# Designing a minibinder for a four-helix bundle copper-binding protein

The target is a four-helix bundle copper-binding protein from Acidobacteriota.

Target sequence: MTIPQNVRQCIEDCLQCYQVCTETSAMCLEMGGKHADPGHLTTMHDCAEICDLAAGFMSRSSEFGSELCGLCAEICRRCSESCRELAADGEFMQRCADVCEHCAESCEAISGKRRRAA

Starting binder: MSSRRRDRSAEELIRSARRILERMEEARDSDGDDFEDDRAFRALERIASRLLNRIIARRIERRS

Modelled complex:
């Protein structure tokens, strides 16, 4: 059976978010200062990791895919907020924030949770 | 954003991650392959652990 198109799109959004968070966290560590704040880096690491996990579960049509998307959406939203707090000084922070926000919206649609709860 | 608000947000995420772990554990059967189950368990545990470590660090900073 094929994966539904909306789920396939969410998988791709998660994979993109994983890549961007991984790349951006490396840049943040190199920049130092506020960008290398342990809380900020942790948030990015969690986001990358949950996105990778969610994409895999959706790809296998796991019964837990929808629930993982719920957690993924919340973590991505937290990551987007962390990146936006730093965006005034960095175009790459703005880009990461936007990617994380888009991924959170895709994951919410799959999980059935409402975006505005937060 | 206050560090206490960050703690409450992290606590909510930790509870969500742990609830998913519990459900995965309850649904585990003998043919659920070790590889994917172990990878998922480890990933969720790492996420919960990192969130908890940040809460602890912020609490220590507030006390000192």
């Amino acid at each position: 059976m094929t994966i539904p198109q909306n789920v396939r799109q969410c998988i791709e959004d998660c994979l993109q978010c994983y890549q961007v968070c991984t790349e951006t966290s490396a840049m943040c560590l190199e920049m130092g200062g506020k960008h290398a704040d342990p809380g900020h880096l942790t948030t990015m690491h969690d986001c990358a990791e949950i996105c990778d996990l969610a994409a895999g579960f959706m790809s296998r049509s796991s019964e837990f895919g929808s629930e993982l998307c719920g957690l993924c959406a919340e973590i991505c939203r937290r990551c987007s907020e962390s990146c936006r707090e730093l965006a005034a000084d960095g175009e790459f922070m703005q880009r990461c924030a936007d990617v994380c926000e888009h991924c959170a919206e895709s994951c919410e649609a799959i999980s059935g949770k409402r975006r505005r709860a937060a | 954003m206050s560090s206490r608000r960050r703690d409450r947000s992290a606590e909510e995420l930790i509870r969500s991650a742990r609830r998913i772990l519990e459900r995965m554990e309850e649904a585990r059967d003998s043919d659920g392959d070790d590889f994917e189950d172990d990878r998922a368990f480890r990933a969720l545990e790492r996420i919960a652990s990192r969130l908890l470590n940040r809460i602890i660090a912020r609490r220590i900073e507030r006390r000192s």

All structures here, and all verdicts on whether binding strengthens, weakens or holds, come from computation rather than measurement.

## The binder's first helix

Problem: The starting binder is the first reference, or best design so far. How does Arg28Tyr + Asp31Gln compare?

Solution: The prediction is essentially unchanged, so the reference stays. Neither original residue holds the target steadily. Tyr28 now rests against target Phe64, to no evident benefit, while Gln31 remains unengaged.

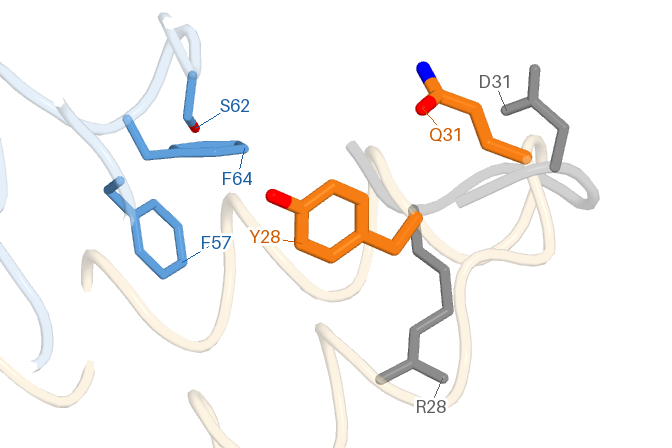
Arg28Tyr + Asp31Gln near target Phe57, Ser62 and Phe64, with old side chains gray, new ones orange and target residues blue. Throughout, dashed lines are the polar contacts of just the one model drawn; the discussion ignores those that don't recur across predictions.

Problem: What does Ala10Asp + Ser16Met + Met24Leu do?

Solution: The modelled interface improves, and this design becomes the reference. Ala10 only grazed target Arg78, whereas Asp10 forms a salt bridge with it. Ser16 hardly reached target Leu71; the longer Met16 lies against Leu71 and Glu74. Leu24 preserves methionine's contacts with target Phe57 and Phe64. Charge pairing and added nonpolar contact may both help.

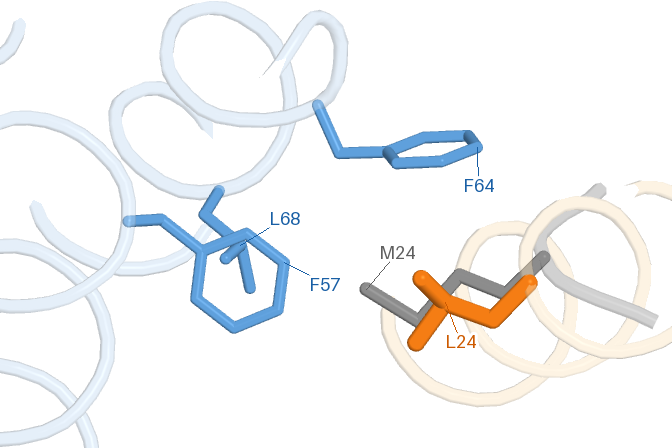
Met24Leu beside target Phe57, Phe64 and Leu68.

## Both helices along the target's face

Problem: How does Glu22Gln + Ala40Gly fare?

Solution: It is strongly disfavored by the calculation. Position 22 has no stable partner either way. Ala40, in the second helix, sat against target Phe57, which glycine only brushes. The binder shifts and its Ala27 leaves target Phe64. Losing a methyl group and loosening the helix could explain this.

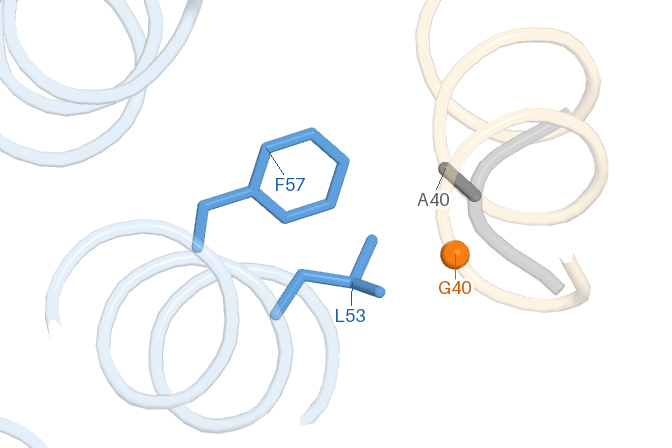
Ala40Gly with target Leu53 and Phe57.

Problem: What follows from Ser9Asp + Arg23Met + Arg50Tyr?

Solution: The design comes out far behind in the prediction, with no reliable placement. In the reference, Ser9 hydrogen-bonds to target Arg78, Arg23 pairs with target Glu67, and Arg50 with target Asp46 and Glu49. Neutral replacements cannot make those salt bridges, a likely cost.

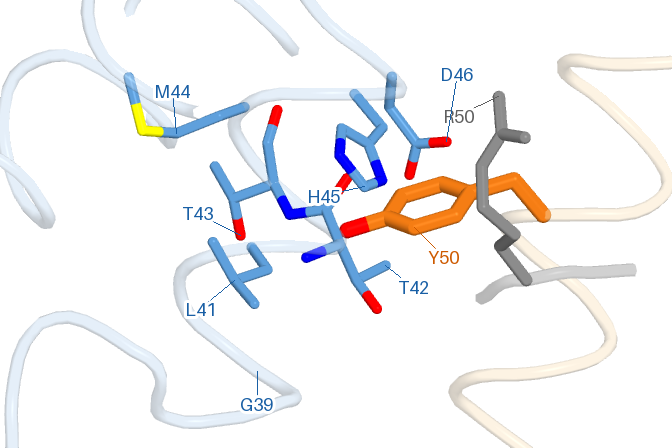
Arg50Tyr overlaid on the reference pose, near target Thr42, His45 and Asp46.

Problem: Is Glu36His + Ala40Gly favorable?

Solution: It is computed to be highly unfavorable. His36 gives up glutamate's contact with target Arg60, Gly40 again scarcely reaches target Phe57, and the binder moves. Two large setbacks sharing Ala40Gly cast suspicion on glycine.

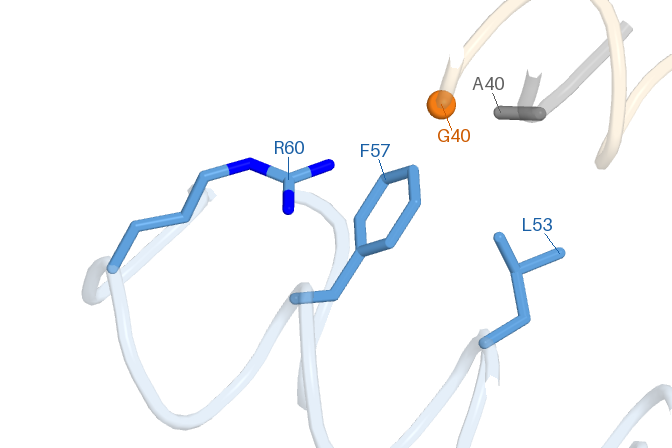
Ala40Gly with target Leu53, Phe57 and Arg60.

Problem: How does Arg5Glu + Glu11Gln + Glu12Thr compare?

Solution: The modelled interface deteriorates sharply. Arg5 merely skimmed target Ala118, and positions 11 and 12 have no lasting contacts before or after. Yet the binder repositions, and its Leu44 leaves target Leu53. The mutated residues' contacts do not explain this.

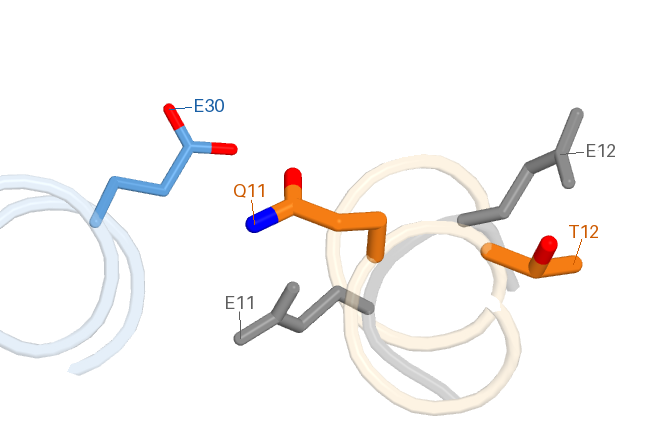
Glu11Gln and Glu12Thr near target Glu30, with the old binder overlaid on the new pose.

Problem: What happens when Glu12Thr + Glu36His are combined?

Solution: The calculation finds little difference, and the reference is kept. Thr12 stays free of the target, while His36 lies against target Arg60 as glutamate did. Both are tolerated here, suggesting that their companion mutations mattered more in the earlier losses.

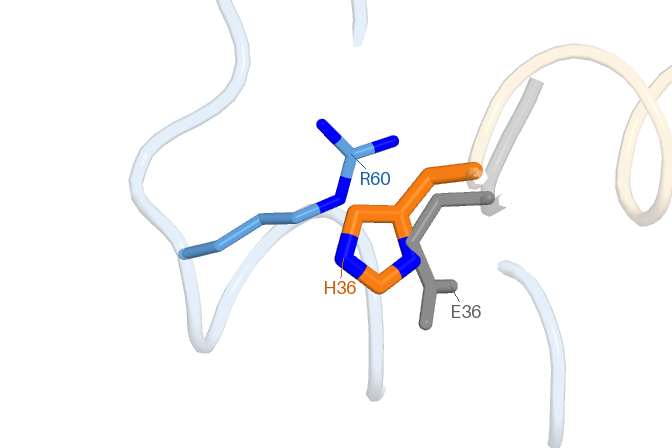
Glu36His beside target Arg60.

Problem: What is the effect of Asp10Glu + Leu13Ile?

Solution: The calculation disfavors it heavily. Glu10 keeps the charge but loses the salt bridge to target Arg78. Ile13 abandons leucine's contacts with target Glu74 and Ile75 as the binder shifts. The longer acid may fit poorly, but the two effects are not separated.

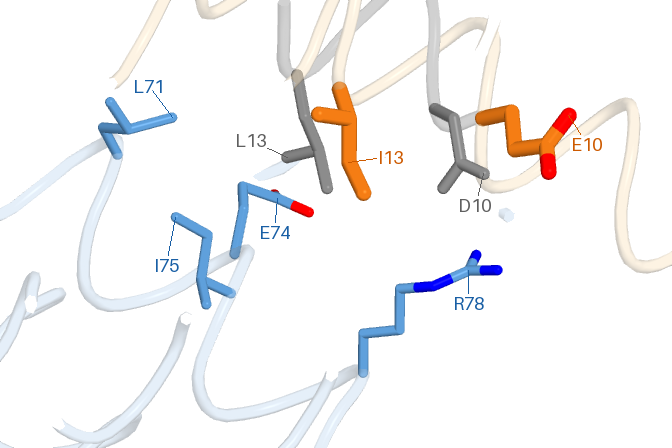
Asp10Glu + Leu13Ile with target Leu71, Glu74, Ile75 and Arg78.

Problem: Where does Ser9Arg + Arg19Lys + Arg23Phe stand?

Solution: It falls far behind in the prediction, without a dependable binding mode. Arg9 would put a positive charge by target Arg78, serine's hydrogen-bond partner. Phe23 cannot form arginine's salt bridge to target Glu67, which Arg19 only grazed. Repulsion and lost pairing are both plausible causes.

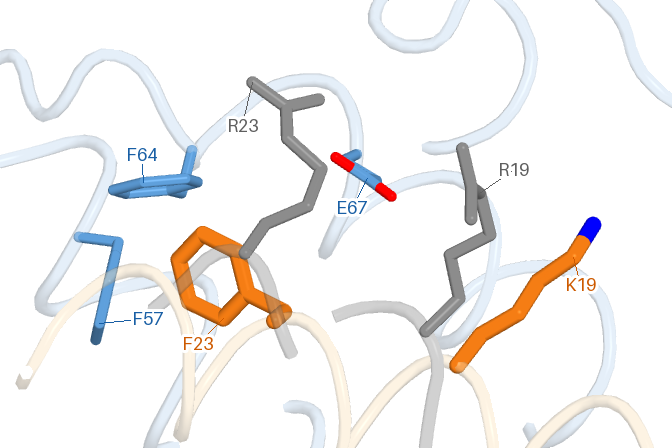
Arg19Lys and Arg23Phe overlaid on the reference pose, near target Phe57, Phe64 and Glu67.

## The second helix and its neighbors

Problem: How does Glu12Leu + Ala43Ile + Arg54Lys fare?

Solution: It is computed to be very unfavorable, and its position is uncertain. Glu12 had no steady partner, but Ala43 nestled against target Glu49 and Leu53, where branched isoleucine may be too bulky. Lysine may also poorly replace Arg54 along target Pro38, Gly39 and Thr42.

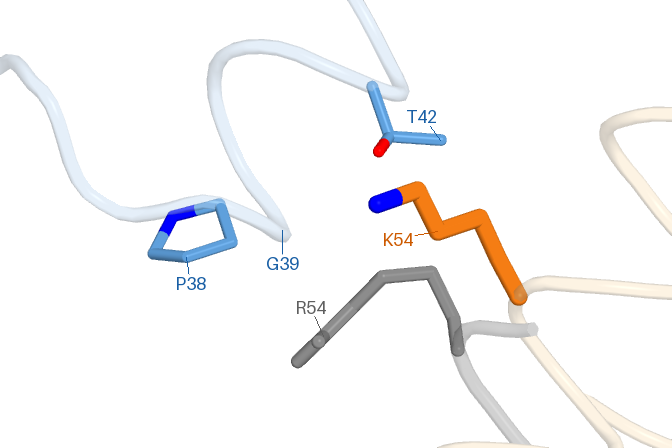
Arg54Lys overlaid on the reference pose, by target Pro38, Gly39 and Thr42.

Problem: What does Glu12Trp + Arg46Pro do?

Solution: The modelled interface deteriorates badly, leaving no trustworthy pose. Proline removes Arg46's salt bridge to target Glu49 and probably disrupts the helix. Bulky tryptophan at the previously unengaged position 12 could also contribute.

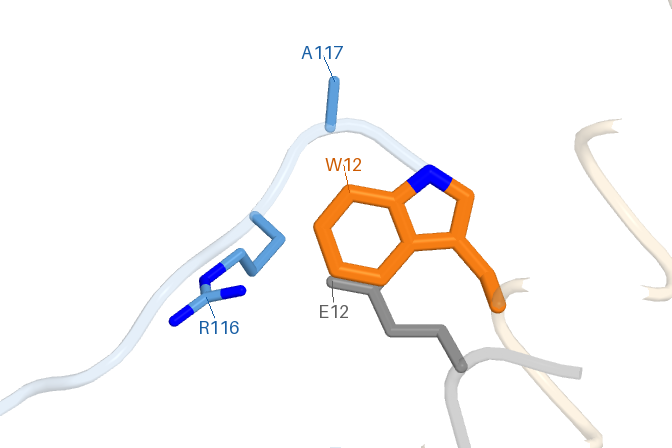
Glu12Trp overlaid on the reference pose, near target Arg116 and Ala117.

Problem: How is Ile47Thr + Leu51Phe + Arg54Lys judged?

Solution: The calculation strongly disfavors it. Thr47 hydrogen-bonds to target Glu49 but loses isoleucine's contact with target Ile50. Phe51 reaches target Leu71 and Ile75, where leucine only brushed Asp46. Lys54 gains a salt bridge to target Asp46 but leaves Pro38 and Gly39. The new contacts apparently cannot make up for the disturbed nonpolar fit.

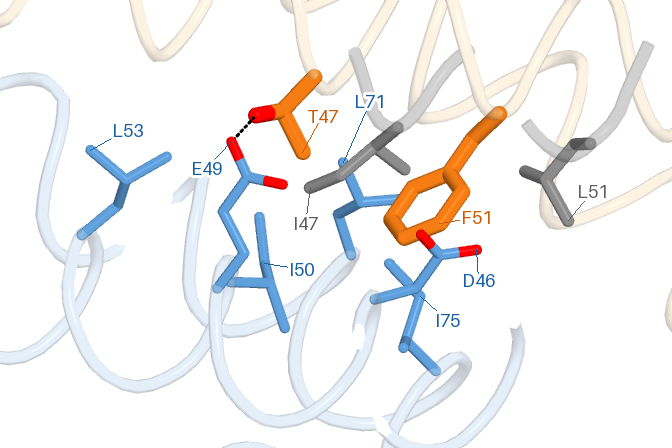
Ile47Thr and Leu51Phe among target Asp46, Glu49, Ile50, Leu53, Leu71 and Ile75.

Problem: What results from Leu24Val + Arg54Ala?

Solution: This design comes out far behind in the prediction. Val24 retains target Phe64 but not Phe57, and Ala54 loses arginine's hold around target Thr42. Binder Leu44 and Ile47 also slip from target Leu53 and Ile50, respectively. Shortening both side chains seems to loosen the interface.

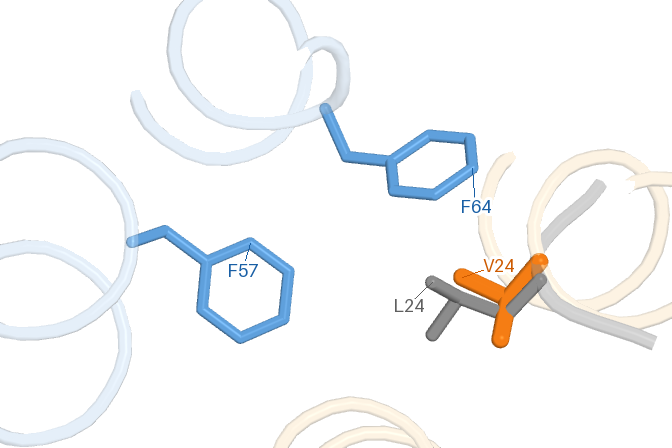
Leu24Val with target Phe57 and Phe64.

Problem: How does Asp10Glu + Glu36Gln + Arg54Pro compare?

Solution: It is computed to be much less favorable and cannot be placed reliably. The mutations alter the partners of target Arg78, Arg60 and Thr42, respectively. Proline lacks arginine's reach and may distort the helix, though Asp10Glu has also appeared in an earlier loss.

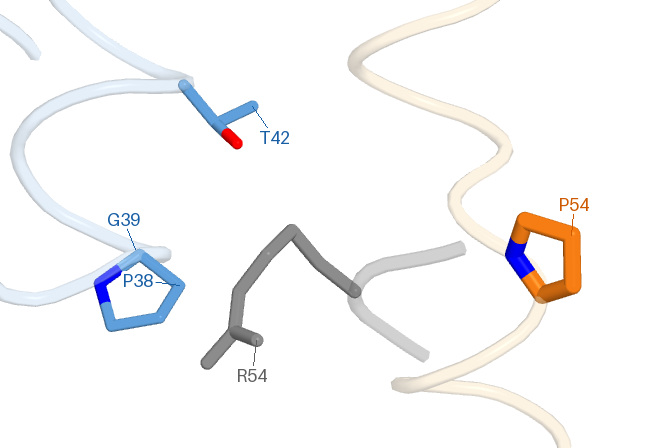
Arg54Pro overlaid on the reference pose, by target Pro38, Gly39 and Thr42.

## The N-terminus and the length of the first helix

Problem: What is the outcome of Arg5Glu + Arg23Glu + Asn53Gly?

Solution: The modelled interface deteriorates greatly. Glu23 loses arginine's contacts with target Phe64 and Glu67, plausibly repelled by the latter, and the binder shifts. Glu5 has no steady partner. Gly53, replacing an unengaged asparagine, only skims target His45 and may weaken the helix.

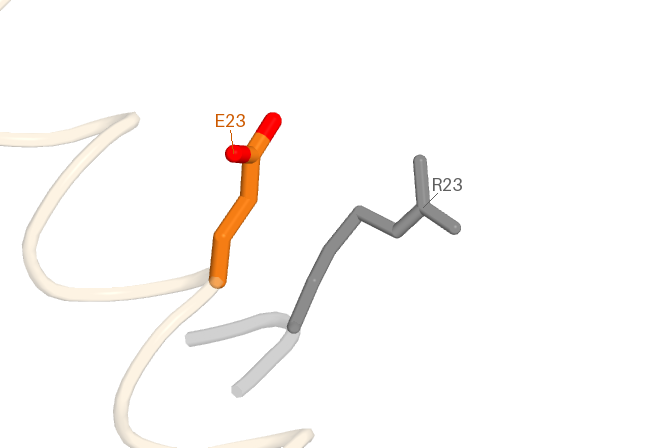
Arg23Glu, with the old binder overlaid on the new pose and no target residue close enough to draw.

Problem: What does Met1Val + Arg5Ile do?

Solution: The calculation disfavors it by a wide margin and finds no convincing pose. Met1, in the terminal loop, had no stable contact, and Arg5 only grazed target Ala118, so the contacts offer little explanation.

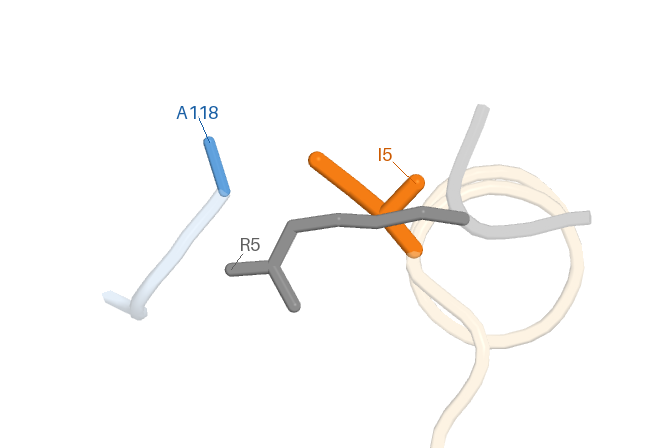
Arg5Ile overlaid on the reference pose, near target Ala118.

Problem: How does Arg23Val + Ala40Arg fare?

Solution: It trails far behind in the prediction, with its placement unresolved. Valine cannot reproduce Arg23's salt bridge to target Glu67. A large, charged residue at position 40 probably crowds target Phe57, where alanine fitted.

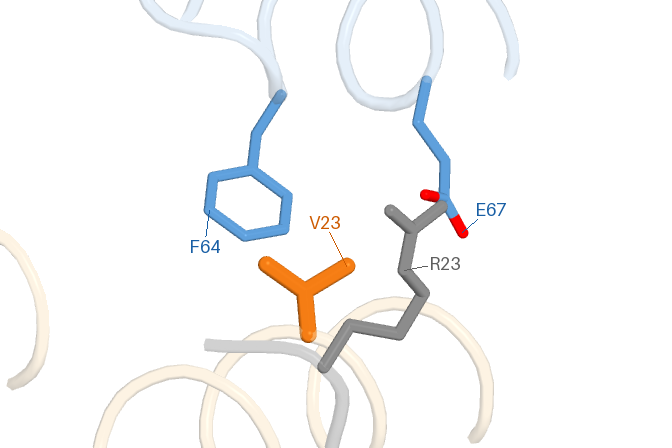
Arg23Val overlaid on the reference pose, by target Phe64 and Glu67.

Problem: What is the effect of Arg6Lys + Leu13Ile?

Solution: It is favored by the calculation and becomes the reference. Lys6 lightly touches target Glu85, whereas Arg6 had no steady partner in the preceding reference. Ile13 keeps leucine's contacts with target Glu74 and Ile75, so isoleucine can fit here, pointing to Asp10Glu in their earlier pairing. Binder Leu24 loses target Phe57, and the contacts do not clearly explain the gain.

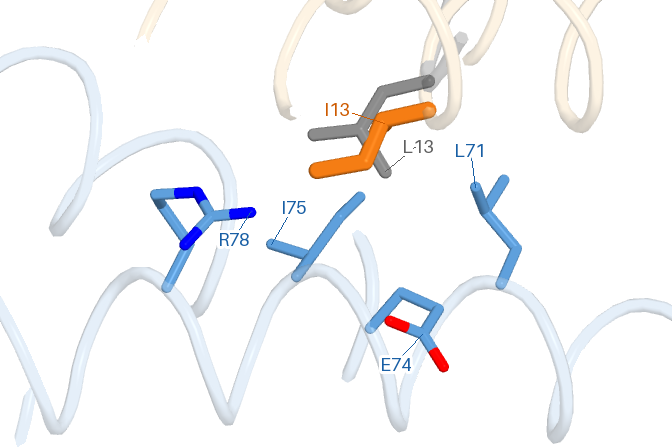
Leu13Ile with target Leu71, Glu74, Ile75 and Arg78.

## The whole interface

The best design carries Arg6Lys + Ala10Asp + Leu13Ile + Ser16Met + Met24Leu. Its interface is confidently modelled, and it comes out far ahead of the start in the prediction.

Final binder: MSSRRKDRSDEEIIRMARRILERLEEARDSDGDDFEDDRAFRALERIASRLLNRIIARRIERRS

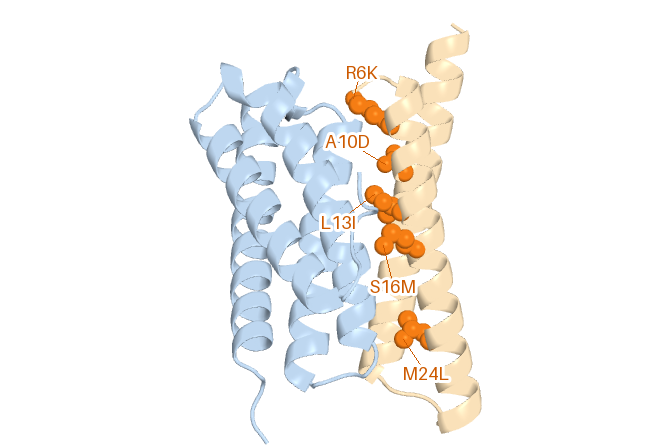
The final complex, with the target pale blue, the binder pale orange and the mutated side chains as orange spheres.

Because mutations came in groups, individual preferences are inferences. The predictions favor nonpolar binder residues Ile13, Met16, Ile20, Leu24, Leu44 and Ile47 across target Ile50, Phe64, Leu68, Leu71 and Ile75, with small alanines at 40 and 43 against target Leu53 and Phe57.

Around this core, they favor binder Arg23 for target Glu67, Arg46 and Arg50 for target Glu49 and Asp46, and Arg54 along target Gly39 and Thr42. Near target Arg78, they favor binder Ser9 and Asp10, although Asp10's salt bridge is not evident in the final model. Binder Glu36 pairs with target Arg60, but histidine is tolerated there.

The predictions argue against glycine or proline within the helices, bulk at binder positions 40 and 43, glutamate at 10, and replacing the interface arginines at 23, 46, 50 and 54. Every design that replaces binder Arg5 is also disfavored, despite that residue's faint contact.